# Tuning a nanobody against a pantothenate kinase

The target was the type II pantothenate kinase of Oceanobacillus: MQRIGIDAGGSLIKLAYVERERLHVKTYQYQEKDSIMNWLHMLAPQVHVYGTGGRWQDLSRIIRQSTETVEEFPAIVRGADYLLNKEVGSPKEYILVNIGTGTSIFHVDNGSFERVIGSGIGGGTWMGIGSLLTGNEKSFRELVELSAAGNHLQVDLLVKDIYGEQQAPLIQELTAANFGKLELLKASTHADQLHALTQLIGEVILSLASTVMQSKNVGKVVFIGSTIQGNKPLQDVLTSFQDMLAYEAIFLEMGAYAGAIGAMLE

The starting binder was a 118-residue nanobody: QVQLVESGGGLVQPGGSLRLSCAASGFTLSEFKNIWVRQAPGKGPEWIAYINGNRPRFRDDSTKGRFTISRDNAKNTLYLQMTSLKPEDTALYYCARTHWDDIPGYYRGPGTQVTVSS

Predicted structure:
């Protein structure tokens, strides 16, 4: 093991390294940073550490090994492209949507990239509002499970609720206003509310991504980030418009680690 | 009012060809992404190809070499030229227009039936 990539994000520390030709990835809370330092000292004393992310400068001050700072967006794109090549043969041109605390959308074209748009709407919003709706006592996994058990149709105002059944069936079931069934909100369950929140976050992200898809004339979209990982309700929202909007959604299994992987590959 | 009307479907033998047309009225086709979608019996909709500006895209390689999408701006009409047709191409084919920043602005036609059978 010669090199380690570290992505010191807003909420989590992520590591990536290759050992015996196998990619290894790890996630740590910031409360666990001493465990990372002990691991580096005991098992990788001569490693070169490549770091990225908004909190990297603070974390780098306690690393005894040699370090190098890697720019965040290039690292994310490089790591996503590496993972994509392993899974599907790396398409020449695609839209990359990184759903971390916020959301960044990139156009990737044959080795180059442009960050086209960003939003504060993302995993931070999903976790924050999800925690408020459920009393701040549920983990990410518990919120995902609760969301999966709900039905956003009990919370969201639909096109048919405004215009009746005059439209085609597909159009009738589209969201007209997220959380817009005001008369039913007091009776709605937490599960229904979380499903509606997931619908809201996914629809906003997809609305932004679809604008970039149209302006760049690209129909492949790669979704990455910790908010996506293990979040089937959100993945379902992001795929549900594929045939109406004509795109192909790709989810990378290790996509949450793209920044750490891309830092390692510097 | 916005209207899309498909034509050119029918019964054709395997290996045959068909040209589908989608006549648009109430809007200018070239201002939107124009999409061909098909729906086989008992299955969900499946987009096949789109044209955005003058750049066509196909969902996958199985249709890319057999189908061609084009638009005649003077006639405000979208086309899908299909060749080497197979029984699995049997479906209701319809055209759609979408504007990526206005999801409620999705419009489609009633479709034209394509049946590939010996």
């Amino acid at each position: 093991m010669q090199r380690i990539g570290i992505d010191a994000g807003g909420s989590l520390i992520k590591l990536a390294y290759v050992e015996r030709e196998r990619l290894h990835v790890k996630t740590y809370q910031y409360q666990e940073k001493d465990s990372i330092m002990n691991w580096l000292h005991m098992l990788a004393p001569q490693v070169h550490v490549y770091g990225t992310g908004g909190r990297w400068q603070d974390l780098s001050r306690i690393i005894r090994q040699s370090t190098e700072t890697v720019e965040e967006f290039p690292a994310i794109v490089r790591g996503a492209d590496y993972l994509l090549n392993k899974e599907v043969g790396s398409p020449k041109e695609y839209i990359l949507v990184n759903i971390g605390t916020g959301t960044s959308i990139f156009h990737v074209d044959n080795g180059s990239f442009e960050r086209v748009i960003g939003s504060g709407i993302g995993g931070g919003t999903w976790m924050g509002i999800g925690s408020l709706l459920t009393g701040n006592e549920k983990s990410f996994r518990e919120l995902v499970e609760l969301s999966a058990a709900g039905n956003h149709l009990q919370v969201d105002l639909l096109v048919k609720d405004i215009y009746g059944e005059q439209q085609a069936p597909l159009i009738q079931e589209l969201t007209a206003a997220n959380f817009g069934k005001l008369e039913l909100l007091k009776a709605s369950t937490h599960a229904d509310q979380l499903h509606a929140l997931t619908q809201l976050i996914g629809e906003v992200i997809l609305s932004l991504a679809s604008t970039v898809m149209q302006s760049k004339n690209v129909g492949k979209v790669v979704f990455i980030g910790s908010t996506i990982q293990g979040n089937k309700p959100l993945q379902d929202v992001l795929t549900s418009f594929q045939d109406m909007l004509a795109y192909e959604a790709i989810f990378l299994e290790m996509g949450a680690y793209a920044g750490a992987i891309g830092a390692m590959l510097e | 009012q916005v209207q899309l009307v498909e034509s050119g479907g029918g019964l054709v033998q395997p290996g045959g060809s068909l040209r589908l047309s989608c006549a648009a009225s109430g809007f200018t086709l070239s201002e939107f992404k124009n999409i061909w979608v098909r729906q086989a019996p008992g299955k969900g909709p499946e987009w096949i190809a789109y044209i955005n500006g003058n750049r066509p895209r196909f969902r996958d390689d199985s249709t890319k070499g057999r189908f061609t999408i084009s638009r005649d701006n003077a006639k405000n009409t979208l086309y899908l030229q299909m060749t080497s047709l197979k029984p699995e191409d049997t479906a209701l084919y319809y055209c759609a227009r979408t504007h990526w920043d206005d999801i409620p602005g999705y419009y489609r036609g009633p479709g034209t039936q394509v049946t590939v059978s010996s």

The site was largely helical, with adjoining loops. At the start, the nanobody covered target residues Asp243 to Tyr247, while its CDR2 loop reached Gln214 and Asn217, and CDR3 reached Ile171 and Leu174. Numbering is sequential along each chain, not an antibody scheme.

Every structure and effect on binding here was computed rather than measured. Each variant was built on, and compared with, the best design so far: the incumbent.

## 1. Arg55 to Lys

Arg55, in the binder's CDR2, rested against target Asn217. So here's the deal with the Lys variant: it was predicted to bind about the same. Lys kept that contact, suggesting that either long, positive side chain could serve. The incumbent stayed.

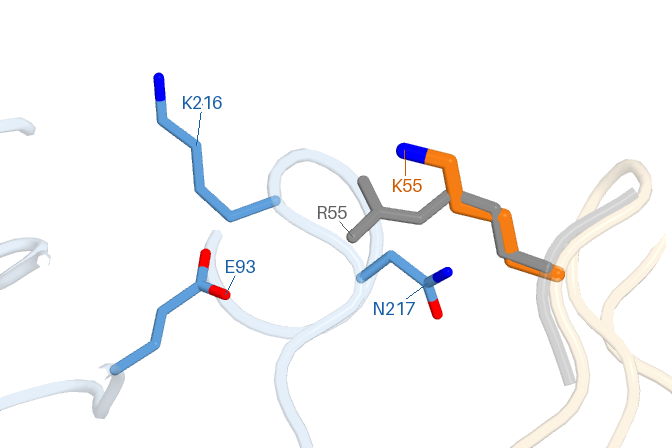
Arg55 (gray) to Lys (orange), with target Glu93, Lys216 and Asn217 in blue. Each close-up shows one of several predicted models, with close polar atoms joined by dashes; some don't hold up in repeat predictions, and the text doesn't count them.

## 2. His99 to Ser and Pro104 to Arg

In CDR3, His99 grazed target Gln214, and Pro104 had no lasting contact. With both mutations made, binding was predicted to be better, and this became the incumbent.

Ser99 made no consistent contact, but Arg104 formed a salt bridge with target Glu203, lay against Thr175 and hydrogen-bonded to its backbone. Binder Ile103 gained target Phe241 and Leu245, while binder Trp100 lost Leu245. Arginine's reach and charge offer the likeliest explanation, though neither mutation was tested alone.

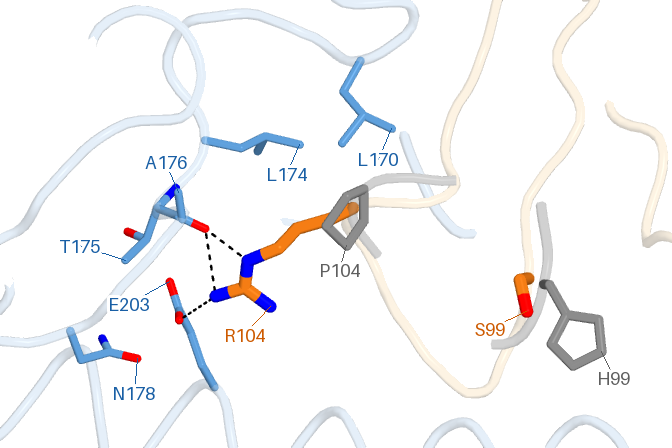
Pro104 to Arg and His99 to Ser, with target Thr175, Asn178 and Glu203.

## 3. Arg55 to His and Asp101 to Glu

Let's talk about replacing binder Arg55, which leaned on target Asn217, and binder Asp101, which brushed target Thr211. The pair left predicted binding about the same and was not kept.

His55 only skimmed Asn217, Glu101 found no stable partner, and binder Arg104 picked up target Val159. Apparently neither weakened contact had contributed much.

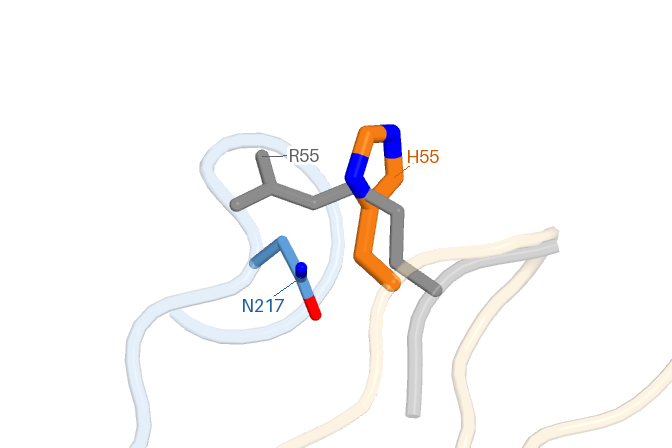
Arg55 to His, with target Asn217.

## 4. Asp101 to Gly

Binder Asp101, marginally in contact with target Thr211, was now mutated alone. In the Gly variant, modelled recognition of the target was better, and the mutation was carried forward.

The Gly101 backbone hydrogen-bonded to target Ser207 and Thr211, and binder Arg104 added hydrogen bonds to target Thr175 and Asn178. Flexible and lacking a side chain, glycine probably let the loop approach the helix more closely than Asp or Glu could.

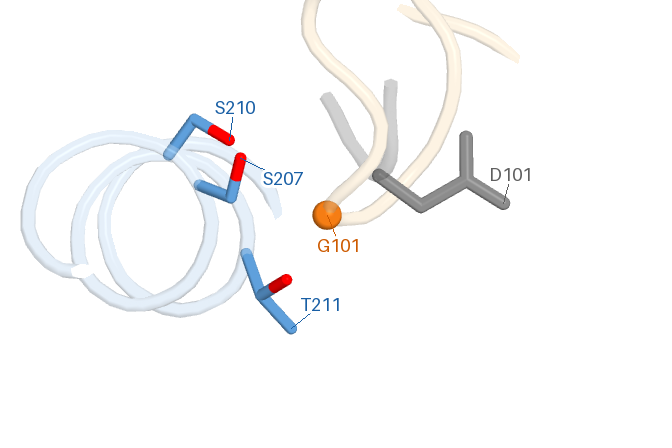
Asp101 to Gly, with target Ser207, Ser210 and Thr211.

## 5. Asn52 to Lys

Asn52, in CDR2, hydrogen-bonded to the backbone of target Gln214. The Lys variant was predicted to bind less tightly than the incumbent and was dropped.

Lys52 kept that bond and lay against target Gln214 and Asn217, while binder Thr98 and Ser99 gained hydrogen bonds to Gln214. However, binder Arg104 lost its newest bonds to target Thr175 and Asn178. That distant loss may have outweighed the local gains.

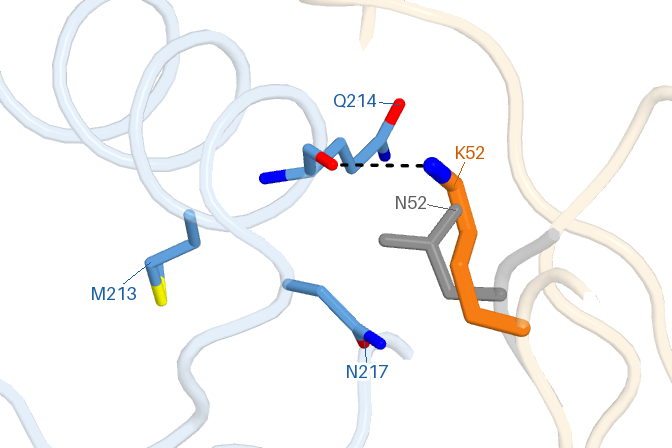
Asn52 to Lys, with target Met213, Gln214 and Asn217.

## 6. Gly53 to Asn and Ser99 to Glu

Gly53, in CDR2, had no regular partner, and Ser99, in CDR3, just reached target Gln214. Here's the deal with this variant: it was computed to bind better, and it became the incumbent.

Asn53 lightly touched target Gln214 and Ser215, and Glu99 still only grazed Gln214. These contacts don't explain the gain or show which mutation mattered.

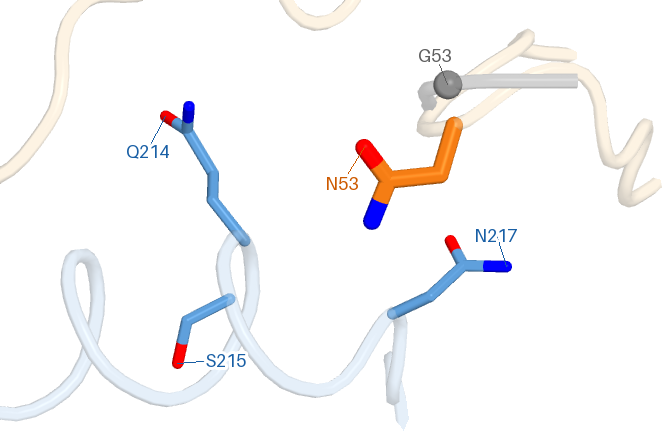
Gly53 to Asn, with target Gln214, Ser215 and Asn217.

## 7. Asn52 to Leu and Tyr106 to Arg

By now binder Asn52 both touched and hydrogen-bonded to target Gln214 and Asn217. Tyr106, in CDR3, sat against target Ile171 and Met244. With both replaced, predicted binding was poorer, so the incumbent stood.

Leu52 kept the packing, but its side chain could not form hydrogen bonds. Arg106 left the hydrophobic patch and merely brushed target Gln167. Binder Arg55 also lost Asn217, and binder Trp100 shifted from target Gln214 and Ser215 to Glu203, Leu206 and Ser207. Either mutation could have been responsible.

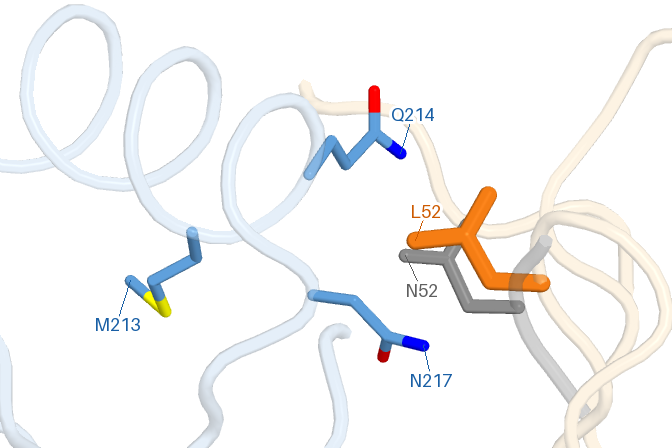
Asn52 to Leu, with target Met213, Gln214 and Asn217.

## 8. Thr98 to Val

Consider Thr98, in CDR3, which hydrogen-bonded to target Gln214 and touched Leu245. Mutating it to Val left computed binding essentially unchanged, and Thr stayed.

Similar in shape but without a hydroxyl, Val kept only the Leu245 contact. The hydrogen bond was probably worth little.

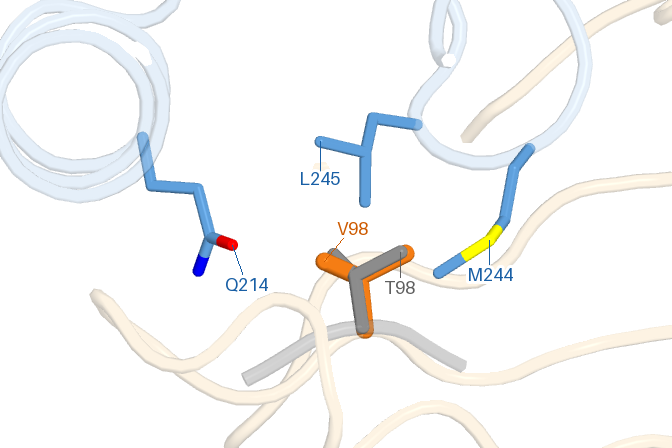
Thr98 to Val, with target Gln214, Met244 and Leu245.

## 9. Ile35 to Asp and Tyr106 to Trp

Ile35, in CDR1, nestled against target Leu245 and Ala246, while binder Tyr106 covered target Ile171 and Met244. In this variant, predicted recognition was far poorer, and it was discarded.

Asp35 made no lasting contact, and Trp106 kept Met244 but traded Ile171 for target Leu170, which binder Tyr94 also reached. Binder Lys33 lost its hydrogen bonds to the Leu245 and Ala246 backbone, and binder Pro45 lost target Asp243. A charge beside a hydrophobic surface plausibly unsettled this region, though the bulkier Trp may have contributed.

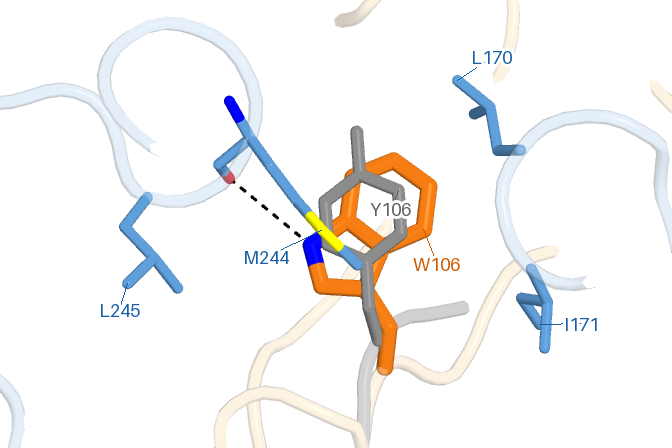
Tyr106 to Trp, with target Leu170, Ile171, Met244 and Leu245.

## 10. Gly101 to Gln and Arg104 to Tyr

The backbone of binder Gly101 bonded to target Thr211, and binder Arg104 held target Thr175 and Glu203. This variant was predicted to bind far less tightly than the incumbent and was not kept.

Gln101 only skimmed target Ser207 and Thr211. Tyr104 rested on target Leu174 and Thr175, without arginine's salt bridge or hydrogen bonds. Losing these polar anchors likely explains the drop, but each mutation's share is unknown.

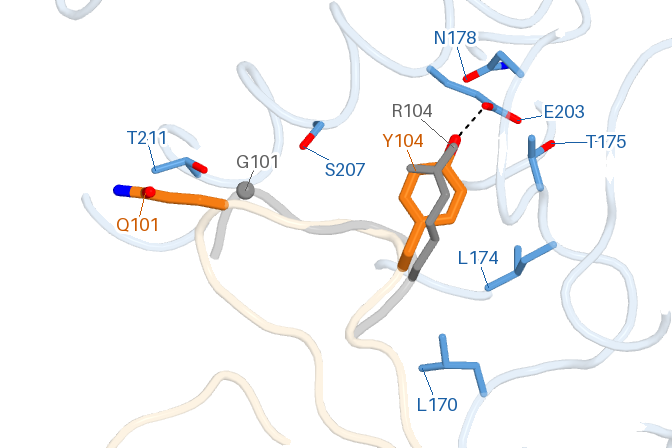
Arg104 to Tyr and Gly101 to Gln, with target Leu174, Thr175, Glu203, Ser207 and Thr211.

## 11. Trp100 to Ala

Trp100, in CDR3, lay across target Gln214 and Ser215. So here's the deal with the Ala variant: it was predicted to bind better, and it took over as incumbent.

Ala100 still touched Gln214 and now hydrogen-bonded to it through its own backbone. Removing the large ring may have let the main chain settle against this polar stretch of helix.

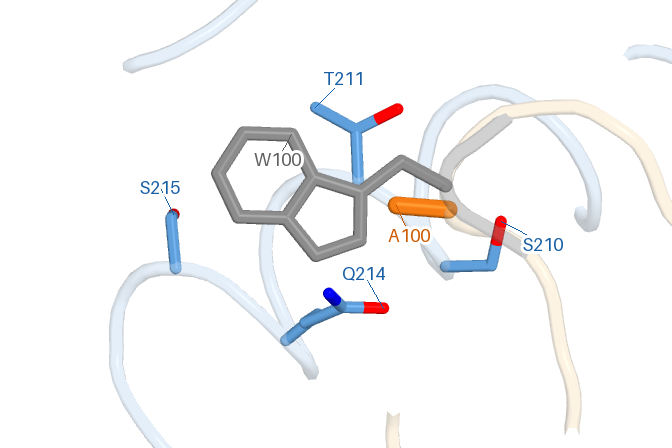
Trp100 to Ala, with target Ser210, Thr211, Gln214 and Ser215.

## 12. Thr98 to Val and Glu99 to Gly

Binder Thr98 contacted target Leu245, and binder Glu99 brushed target Ser210 and Gln214. With both mutations made, modelled binding was poorer, and neither was kept.

Val98 retained Leu245 and Gly99 grazed Gln214, so the contacts explain little. Because Val98 alone had been neutral on an earlier incumbent, suspicion falls on Gly99, which perhaps made the loop too flexible.

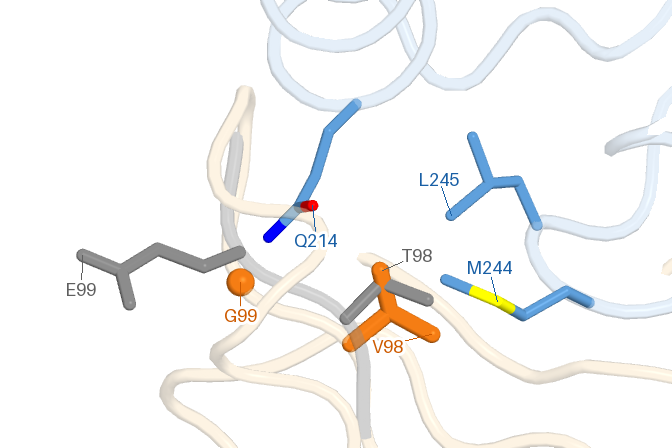
Thr98 to Val and Glu99 to Gly, with target Gln214, Met244 and Leu245.

## 13. Tyr50 to Val

Let's talk about Tyr50, which pressed on target Ala246 from CDR2. Changing it to Val made little difference to predicted binding, and the incumbent remained.

Val50 scarcely reached Ala246. Binder Arg57 gained a hydrogen bond to that residue's backbone as binder Lys33 lost its own, possibly an even trade. The aromatic ring seemed dispensable.

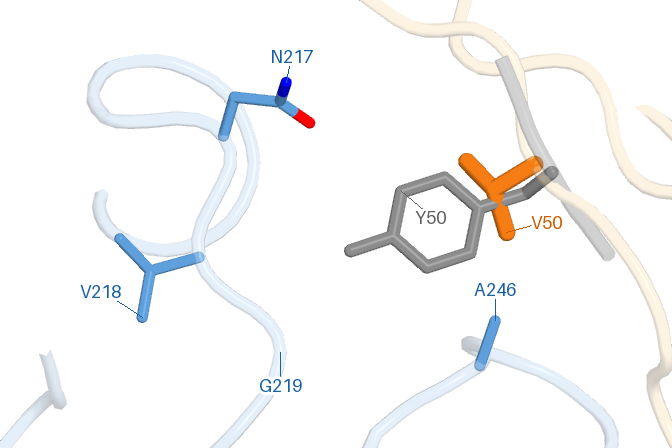
Tyr50 to Val, with target Asn217, Val218, Gly219 and Ala246.

## 14. Asn52 to Asp and Ile103 to Leu

Binder Asn52 hydrogen-bonded to target Gln214 and Asn217, while Ile103, in CDR3, fitted against target Glu203, Ser207 and Phe241. This variant was computed to bind less tightly than the incumbent and was set aside.

Asp52 had only a backbone hydrogen bond to Asn217, Leu103 lost Ser207, and binder Arg104 loosened its hold on target Thr175. Both swaps preserved size, so charge or branching probably mattered.

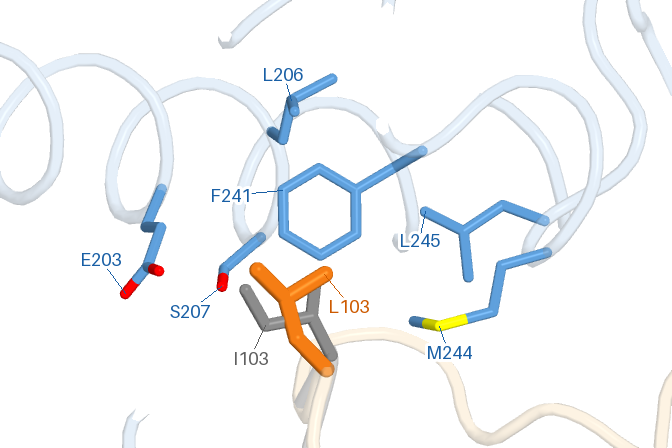
Ile103 to Leu, with target Glu203, Ser207 and Phe241.

## The final design

Variant 11 was the overall best: QVQLVESGGGLVQPGGSLRLSCAASGFTLSEFKNIWVRQAPGKGPEWIAYINNNRPRFRDDSTKGRFTISRDNAKNTLYLQMTSLKPEDTALYYCARTEAGDIRGYYRGPGTQVTVSS

It carried Gly53 to Asn, His99 to Glu (by way of Ser), Trp100 to Ala, Asp101 to Gly and Pro104 to Arg. Its predicted binding was far better than the starting design's, and its interface was modelled with confidence.

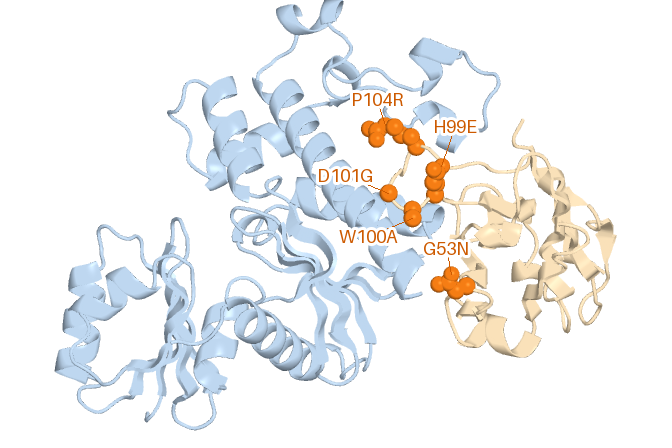
The final complex, with the target pale blue, the binder pale orange and side chains that differ from the start as orange spheres.

## What this target wants

The predictions favored small residues at binder positions 100 and 101, where Ala and Gly made backbone hydrogen bonds to target Ser210, Thr211 and Gln214. They also favored designs with a long, positive Arg at binder position 104, engaging target Glu203, Thr175 and Asn178, and a neutral, polar Asn at binder position 52, facing target Gln214 and Asn217.

Hydrophobic contact came from binder Ile35, Ile103 and Tyr106, against target Leu245, Phe241 and Met244 respectively. Binder Lys33, Trp47 and Arg59 held target residues 243 to 246 but were never mutated. Binder positions 50, 55 and 98 appeared more forgiving.

The predictions argued against Lys at binder position 52 and bulk at 100. Less certainly, because these mutations came in pairs, they disfavored Asp at 35, Leu or Asp at 52, Gly at 99, Gln at 101, Leu at 103, Tyr at 104, and Arg or Trp at 106.